# Refining an antibody Fv against a HigB family toxin

The starting design is an antibody Fv whose heavy chain (HC) and light chain (LC) both rest on the target, a HigB family toxin of a type II toxin-antitoxin system from a Parachlamydiaceae bacterium. All structures and outcomes here are computational predictions, not experimental measurements.

Target: MRIITKRSITECWNRYPDSKPSLAIWEERMYMADCRNHEELKKIFSTADYIPNPYFKHLTLFNIKGNDYRLGVDIFFNTGHIFLKWFGKHSEYDNINFTKLSNEGFRLC

Starting design: VH: EVQLVESGGGLVQPGGSLRLSCAASGFTISFEEMSWVRQAPGKGLEWVASIYTRDGSTDYADSVKGRFTISADTSKNTAYLQMNSLRAEDTAVYYCARLSSWSDAFDLWGQGTLVTVSS VL: DIQMTQSPSSLSASVGDRVTITCRASQDINEVLAWYQQKPGKAPKLLIYSADRLQSGVPSRFSGSGSGTDFTLTISSLQPEDFATYYCQQSFFDVYTFGQGTKVEIK

In silico complex, binder last:
Amino acid sequence: MRIITKRSITECWNRYPDSKPSLAIWEERMYMADCRNHEELKKIFSTADYIPNPYFKHLTLFNIKGNDYRLGVDIFFNTGHIFLKWFGKHSEYDNINFTKLSNEGFRLC
Amino acid sequence: EVQLVESGGGLVQPGGSLRLSCAASGFTISFEEMSWVRQAPGKGLEWVASIYTRDGSTDYADSVKGRFTISADTSKNTAYLQMNSLRAEDTAVYYCARLSSWSDAFDLWGQGTLVTVSS
Amino acid sequence: DIQMTQSPSSLSASVGDRVTITCRASQDINEVLAWYQQKPGKAPKLLIYSADRLQSGVPSRFSGSGSGTDFTLTISSLQPEDFATYYCQQSFFDVYTFGQGTKVEIK
């Protein structure tokens, strides 16, 4: 599957250097994946969570470095495209207000 | 303050060359997709080129492919557009813009720099 | 290549009017579409992203809708500062494409 904004991952591990090995593994596995839906995705990434909400209709979350980090992406299975949306600590994810309409407080890294 | 400032525009003869600069401040281009978008006088917006600064991968509009080269120097926090074999139809205001990974849209634009290609 | 077609090319409207502009993509772009406002001599300003999401600082009279190939920008009650040219633009593919623009003029 194609990742549209790979440079955002580099910014993420510059902010969180200990996440780099796990993010690199995630990137490679996602590149090699050929999934048609979330059920097939979950066979490759057992902890992947599909969490649609008013702002991110295609939002899927992954655990990175165990439970230390969450990676949020939009997945468009019909075209095989993935847009990187958010990366941070699990506690930072728990504090996100998904009712905000601004990109200033919710920037990929 | 987050901003982009273009420079290097001017008058150039057909077949000539010109290098545009886009200096960023208030954020680091090292992890951004930087683009050039142009607008001919009285015309609409036309995307020209983009660079993903992480791996240096580039994309070009067909109208400029082979003549224009986008590049970035992350140590100077600056993107560039090298324009070669210039034609009259390249006459435009050239905007630098950042594609936001949050919105997948150009959320930050420079003021533009005018390039005039005439005899 | 992907083409973006706006309709109408221009329109005249009065303050207080509801204005609707459409954009059609030649291919499925899901909802990865933005709308920009541009006034003469100025850089474009982002209004709407992801088809229906309002950029920070943009008045709530602006709204967007659509998915796939057909998209709409609506100004619910036109204000004097809204006379401008509006562009749609797709970011779903690596070649970013603008519509030809829609000029909104005072009647």
């Amino acid at each position: 599957m194609r990742i549209i904004t790979k440079r955002s991952i580099t910014e993420c591990w510059n902010r969180y250097p200990d996440s780099k090995p796990s993010l690199a593994i995630w990137e490679e596995r996602m590149y090699m994946a050929d999934c048609r839906n979330h059920e097939e995705l979950k066979k490759i990434f057992s902890t992947a969570d599909y969490i649609p909400n008013p702002y991110f209709k295609h939002l899927t979350l992954f655990n990175i470095k165990g439970n230390d980090y969450r990676l949020g992406v939009d997945i468009f299975f019909n075209t095989g495209h993935i847009f990187l949306k958010w990366f941070g600590k699990h506690s930072e994810y728990d504090n996100i207000n998904f009712t905000k309409l601004s990109n200033e407080g919710f920037r990929l890294c | 303050e987050v901003q982009l400032v273009e420079s290097g525009g001017g008058l150039v003869q057909p077949g000539g060359s010109l290098r545009l600069s886009c200096a960023a401040s208030g954020f680091t281009i090292s992890f951004e997709e930087m683009s050039w978008v142009r607008q001919a006088p009285g015309k609409g917006l036309e995307w020209v080129a983009s660079i993903y600064t992480r791996d240096g991968s580039t994309d070009y509009a067909d109208s400029v492919k082979g003549r224009f080269t986008i590049s970035a120097d992350t140590s100077k926090n600056t993107a560039y557009l090298q324009m070669n074999s210039l034609r009259a139809e390249d006459t435009a205001v050239y905007y630098c813009a950042r594609l936001s990974s949050w919105s997948d849209a150009f959320d930050l634009w420079g003021q533009g720099t005018l390039v005039t290609v005439s005899s | 290549d992907i083409q973006m077609t706006q309709s109408p090319s221009s329109l005249s409207a009065s303050v207080g009017d509801r204005v609707t502009i459409t954009c059609r993509a030649s291919q499925d772009i899901n909802e990865v579409l933005a709308w920009y406002q541009q006034k003469p001599g100025k850089a474009p300003k982002l209004l709407i992203y992801s088809a229906d999401r309002l950029q920070s600082g943009v008045p709530s009279r602006f709204s967007g809708s659509g998915s796939g190939t057909d998209f709409t920008l609506t100004i619910s009650s036109l204000q004097p500062e809204d006379f401008a040219t509006y562009y749609c633009q797709q970011s779903f593919f690596d070649v970013y494409t603008f519509g030809q623009g829609t000029k909104v003029e005072i009647k």

Numbering is sequential along each chain, and residues without an HC or LC label belong to the target.

In CDR-H3, HC W102 lies against F56, S102, N103 and F106, while HC D104 forms a salt bridge with K85. LC F92 covers the aromatic patch of F76, H81 and F83, and LC D52 pairs with K57. Each step is made on, and compared with, the best design so far, called the reference.

## Step 1: HC R54N + LC F92V

HC R54, in CDR-H2, has no stable partner, whereas LC F92, in CDR-L3, sits on the aromatic patch. The variant ranks about level with the reference and is not kept. HC N54 hydrogen-bonds to E11, but the smaller LC V92 only grazes the patch, so a gain and a loss may cancel.

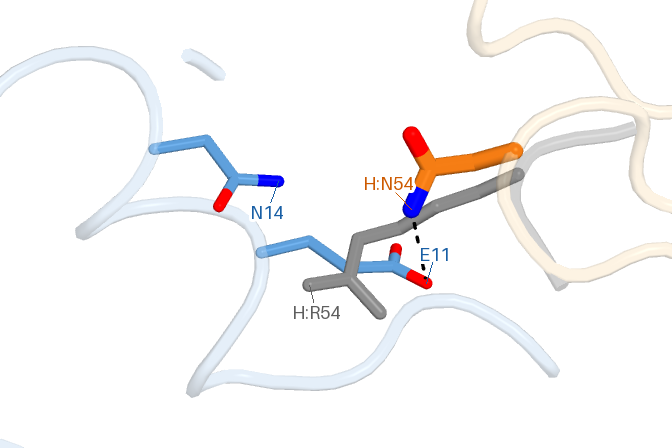
HC R54N near E11 and N14, with the old side chain gray, the new one orange and target residues blue. The close-ups each come from a single predicted structure, whose polar contacts are dashed; the text goes by what most predictions agree on, which may be fewer bonds.

## Step 2: HC R54Y + HC S101I

The unengaged HC R54 changes along with HC S101, a CDR-H3 residue that just brushes K85. Predicted affinity rises sharply, and this design becomes the reference.

HC Y54 lies on E11 and hydrogen-bonds to N14. HC I101 packs against R7, K85, F106 and L108, with a backbone hydrogen bond to K85. Isoleucine plausibly buries nonpolar surface that serine cannot reach, though either replacement could supply much of the gain.

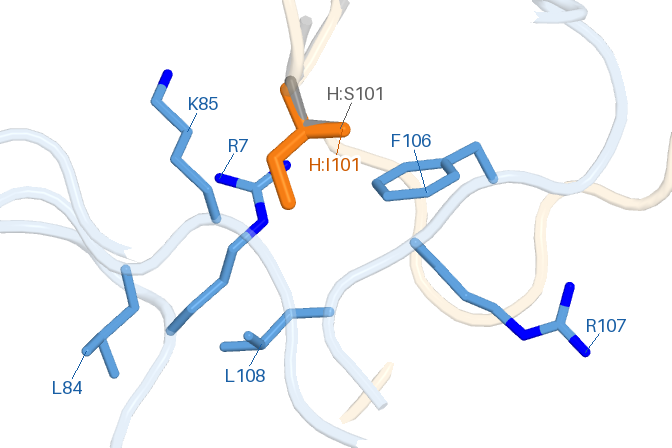
HC S101I among R7, K85, F106 and L108.

## Step 3: HC R98P + LC D52L

HC R98, at the base of CDR-H3, lightly touches N103, and LC D52, in CDR-L2, forms a salt bridge with K57. The pair ranks far worse and is dropped. No reliable binding pose emerges. Proline may distort the loop, and leucine cannot preserve the charge pair.

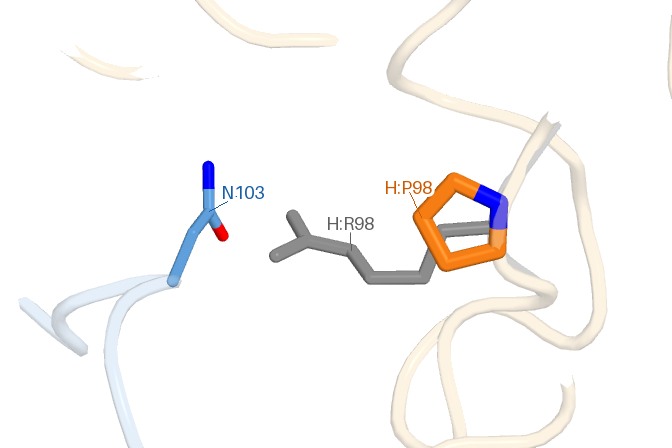
HC R98P overlaid on the reference pose, beside N103.

## Step 4: HC F31M + HC D107L

In CDR-H1, HC F31 rests on R107, while HC D107 in CDR-H3 makes marginal contact with N103. This variant scores below the reference. HC M31 reaches E11 and R107, and HC L107 leans on N103, but the salt bridge from HC D59 to K6 disappears. Such losses elsewhere may outweigh the added packing.

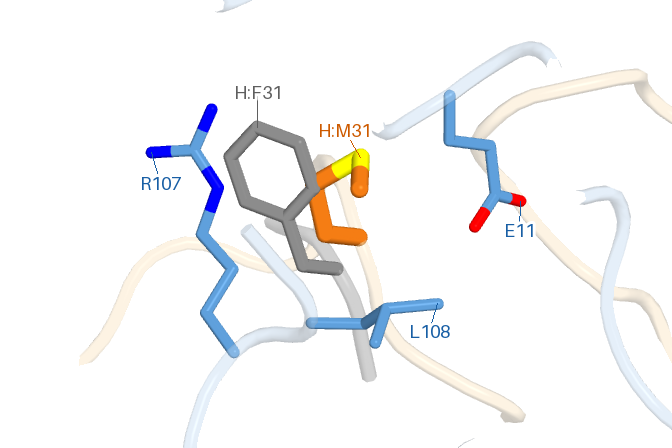
HC F31M with E11, R107 and L108.

## Step 5: HC W102F

HC W102 now sits against F56, L101 and F106. Phenylalanine ranks better and is carried forward. It contacts Y55, F56, L101 and S102, and HC R98 gains a salt bridge with E104. The smaller ring probably fits this largely hydrophobic site more comfortably.

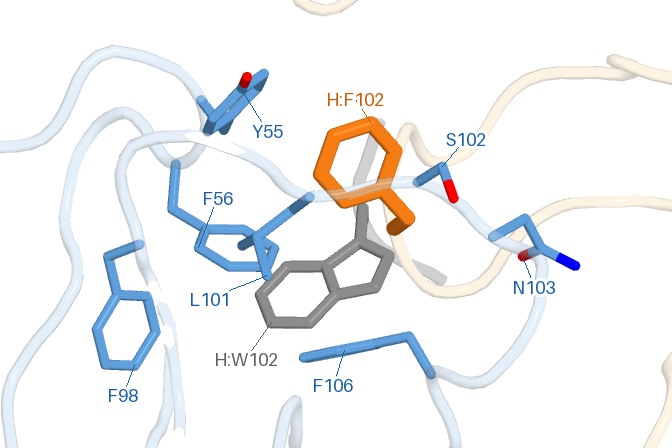
HC W102F among Y55, F56, L101, S102 and F106.

## Step 6: LC N30I + LC E31S

Both positions lie in CDR-L1. LC N30 touches F76 and hydrogen-bonds to N78 and T79, while LC E31 lies along K57 and hydrogen-bonds to H58. The calculation strongly disfavors the change and cannot place the binder with confidence. Lost hydrogen bonds are a likely cause, since isoleucine has no polar side-chain group and serine has less reach than glutamate.

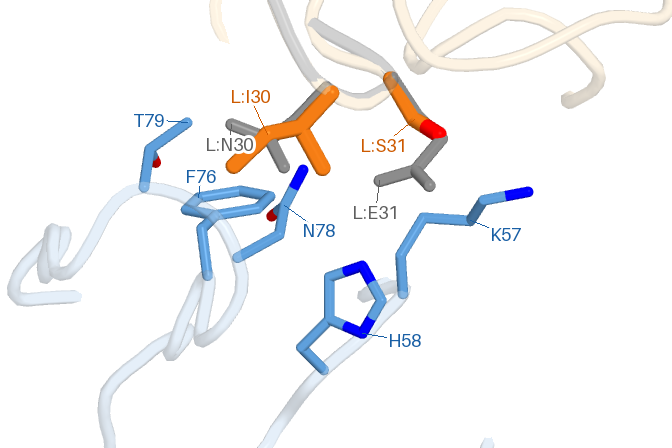
LC N30I + LC E31S overlaid on the reference pose, with K57, H58, F76, N78 and T79.

## Step 7: HC F27Y + LC R53N

HC F27, in CDR-H1, skims E104. LC R53, in CDR-L2, hydrogen-bonds to the P54 backbone and lies against K57, which is also positive. The ranking is essentially unchanged, so the reference stays. HC Y27 finds no lasting contact, and LC N53 hydrogen-bonds to K57 and the Y55 backbone, apparently an even trade of polar contacts.

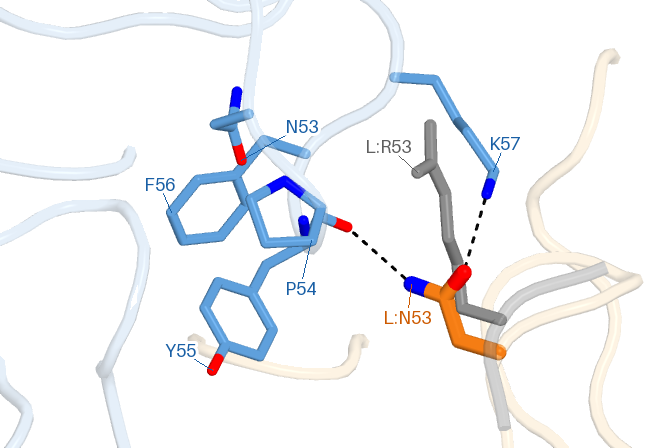
LC R53N beside P54, Y55 and K57.

## Step 8: LC Y49H

The framework residue LC Y49 makes only faint contact with Y55. With histidine here, the design ranks far lower. The faint contact persists, HC F102 picks up F106, and HC E33 loses a salt bridge with R7. These shifts do not readily explain so large a drop.

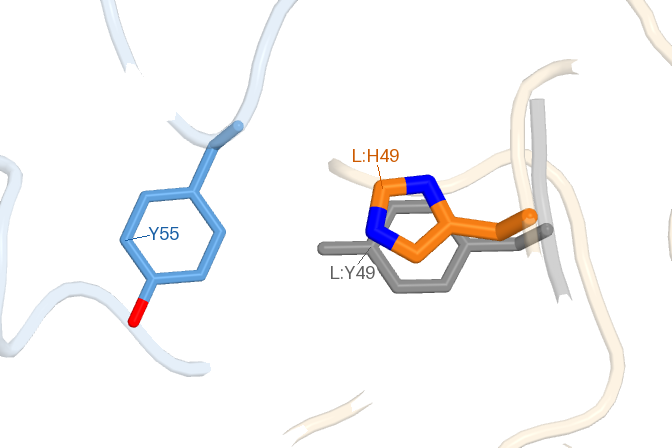
LC Y49H next to Y55.

## Step 9: LC R53E

This replacement reverses the charge of LC R53, which holds the P54 backbone and neighbors K57. Predicted affinity falls. LC E53 does form a salt bridge with K57, but the P54 contacts go, as does the bridge from HC E33 to R7. Since asparagine is tolerated in step 7, a hydrogen bond to this loop's backbone may matter more than matching its charge.

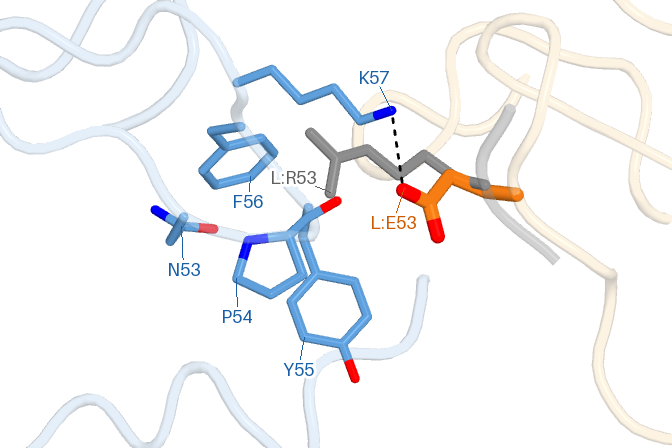
LC R53E with P54, Y55 and K57.

## Step 10: HC Y54K + HC F102R

HC Y54 engages the helix residues E11 and N14, and HC F102 nestles among Y55, F56, L101 and S102. The result scores far below the reference. HC K54 hardly reaches E11, despite its opposite charge, and HC R102 retains only Y55. Flexible, charged side chains seem to be poor substitutes for the packing of these rings, though their shares of the loss are unknown.

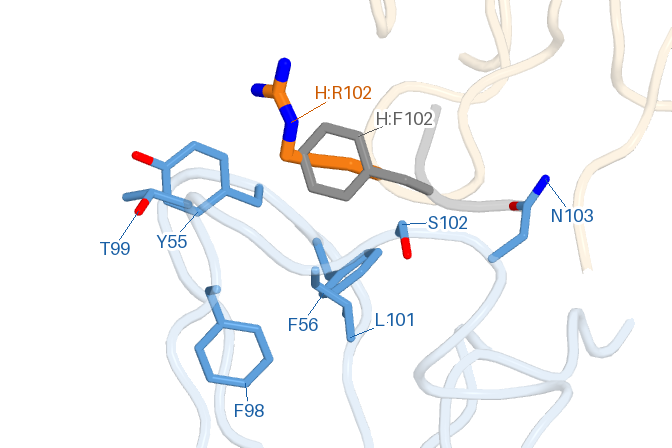
HC F102R among Y55, F56, L101 and S102.

## Step 11: HC D104R

HC D104 rests on F83 and pairs with K85, but also lies near the negative D74. Arginine ranks far worse, leaving the pose uncertain. It probably turns attraction to K85 into repulsion, which any benefit near D74 fails to offset.

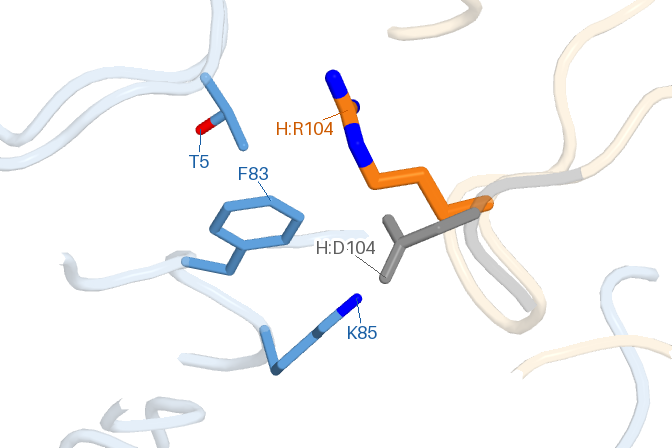
HC D104R overlaid on the reference pose, with T5, F83 and K85.

## Step 12: HC F31Y + HC I101T

HC F31 contacts R107 and makes a backbone hydrogen bond to R7, while HC I101 fills the space among R7, K85, F106 and L108. The combination is disfavored by the calculation. Both positions keep their backbone hydrogen bonds, but HC Y31 shifts to C109 and HC T101 packs against R7 alone. Reduced nonpolar burial by the smaller, more polar threonine is a plausible cause.

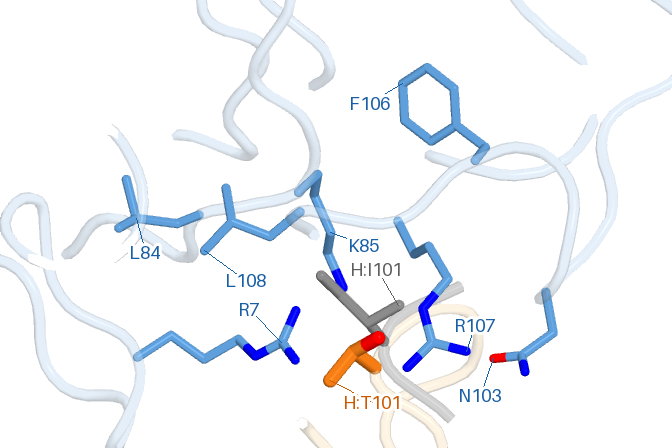
HC I101T with R7, K85, F106 and L108.

## Step 13: LC F92N

The ring of LC F92 lies on F76, H81 and F83. Predicted affinity falls steeply with asparagine, and no dependable pose is found. A polar amide presumably suits this aromatic patch poorly, whereas the valine tolerated in step 1 is at least nonpolar.

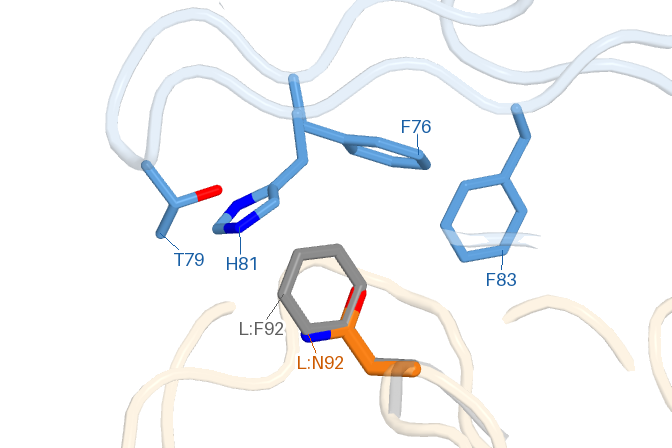
LC F92N overlaid on the reference pose, facing F76, H81 and F83.

## Step 14: LC F92R + LC D94Y

LC F92, on the aromatic patch, changes together with its CDR-L3 neighbor LC D94, which brushes I4, T5 and K6. The design ranks far lower, and its placement is too uncertain to assign contacts. Step 13 suggests that losing the nonpolar ring could be enough, so little can be said about the tyrosine.

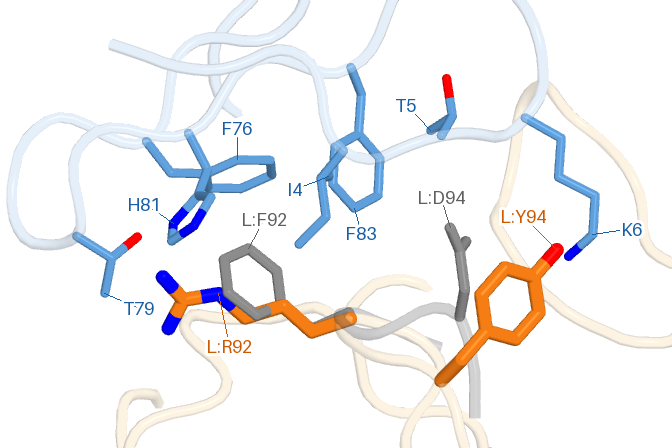
LC F92R + LC D94Y overlaid on the reference pose, with I4, T5, K6, F76, H81 and F83.

## Step 15: HC D104W + LC Y96F

HC D104 supplies the salt bridge to K85, and LC Y96, in CDR-L3, scarcely meets K6. Together the replacements rank worse. HC W104 lies against T5 and F83 but cannot pair with K85, and LC F96 has no consistent contact. As in step 11, the missing salt bridge is a likely cost.

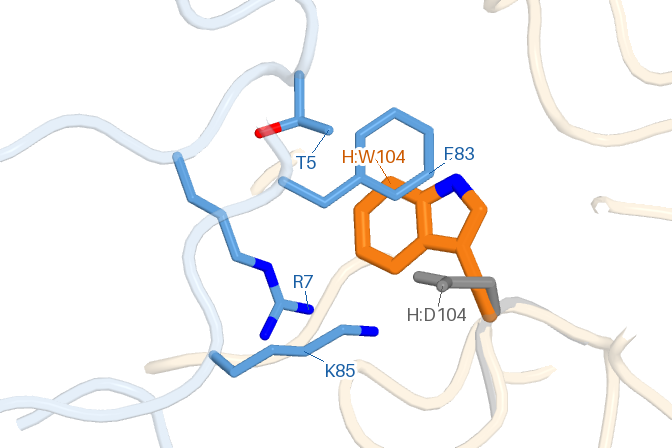
HC D104W near T5, F83 and K85.

## Step 16: HC F31Y + HC F102L

HC F31 touches R107 and, through its backbone, R7, while HC F102 contacts Y55, F56, L101 and S102. The variant ranks higher, and both replacements enter the reference.

HC Y31 stays on R107 without the bond to R7. HC L102 keeps the ring's partners and adds N103 and F106, while LC Y49 and LC R53 gain hydrogen bonds to the backbones of P54 and N53, respectively. Leucine may adapt to the site better than a rigid ring, although neither replacement is tested alone.

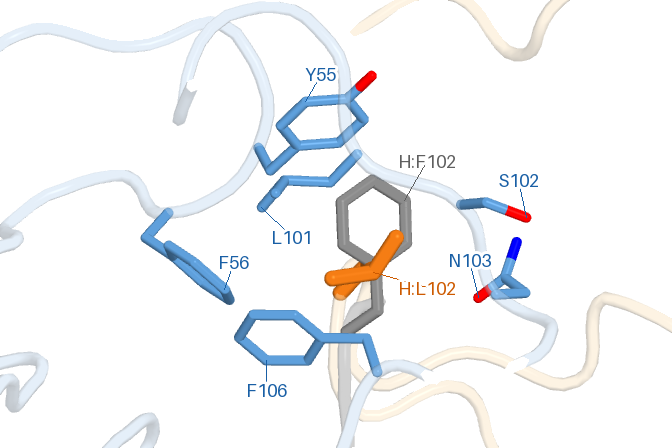
HC F102L among Y55, F56, L101, S102, N103 and F106.

## Step 17: HC D55E + HC I101W

HC D55, in CDR-H2, is just within reach of K6, and HC I101 sits among R7, K85, F106 and L108. This pair scores far below the reference and is discarded.

HC E55 hydrogen-bonds to S8, and HC W101 extends to L84 and R107 with additional hydrogen bonds. However, HC E33 loses its bridge to R7, HC L102 its packing on Y55, and HC D107 its bond to N103. The bulky indole may make its contacts by displacing other parts of the interface.

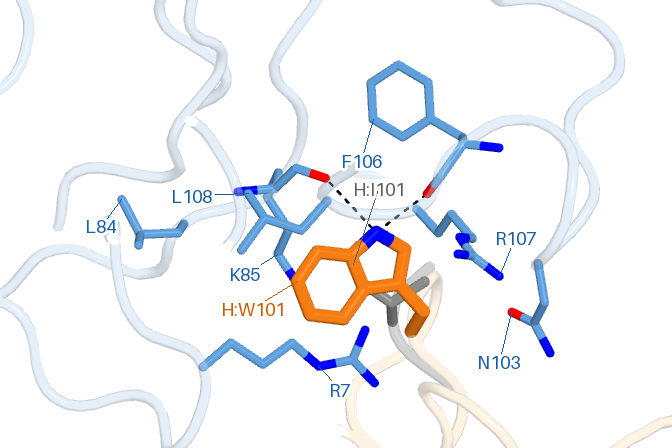
HC I101W with R7, L84, K85, F106, R107 and L108.

## The final design

The best design is that of step 16, which ranks far above the start and differs from it by HC F31Y + HC R54Y + HC S101I + HC W102L. Its interface is predicted with confidence.

Final design: VH: EVQLVESGGGLVQPGGSLRLSCAASGFTISYEEMSWVRQAPGKGLEWVASIYTYDGSTDYADSVKGRFTISADTSKNTAYLQMNSLRAEDTAVYYCARLSILSDAFDLWGQGTLVTVSS VL: DIQMTQSPSSLSASVGDRVTITCRASQDINEVLAWYQQKPGKAPKLLIYSADRLQSGVPSRFSGSGSGTDFTLTISSLQPEDFATYYCQQSFFDVYTFGQGTKVEIK

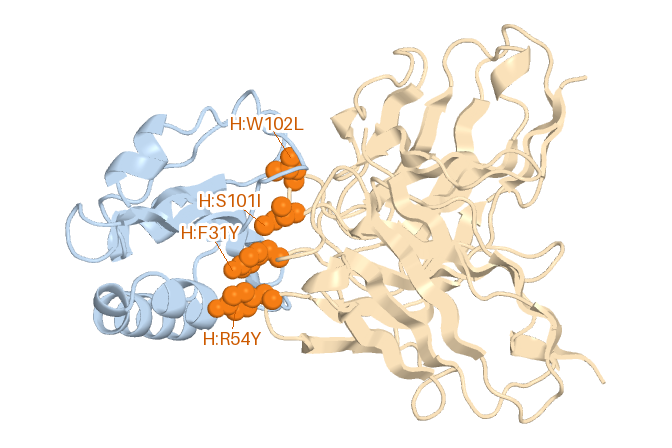
The final complex, with the target pale blue, the binder pale orange and side chains that differ from the start as orange spheres.

## What this target wants from a binder

The predictions favor medium-sized hydrophobic side chains in CDR-H3: isoleucine at HC 101 against F106 and L108, and leucine or phenylalanine at HC 102 against Y55, F56 and L101. They also favor aspartate at HC 104 for K85 and phenylalanine at LC 92 for F76, H81 and F83. Tyrosines at HC 54, facing E11 and N14, and at HC 31, facing R107, belong to favored pairs, but their individual worth is unresolved.

Around this core, the calculations support keeping LC Y49, the polar contacts of LC N30, LC E31 and LC D52, and a hydrogen-bond donor at LC 53. The salt bridges from HC E33 and HC D59 to the basic K6–R7 segment may also matter, since several lower-ranked variants disrupt them.

The changes to avoid on this evidence are polar or charged residues at LC 92, loss of the acid at HC 104, and glutamate at LC 53. Proline at HC 98, threonine or tryptophan at HC 101, and arginine at HC 102 are suspect too, though each appears only in a pair. Extra contacts at one position do not ensure higher predicted affinity when the rest of the interface loosens.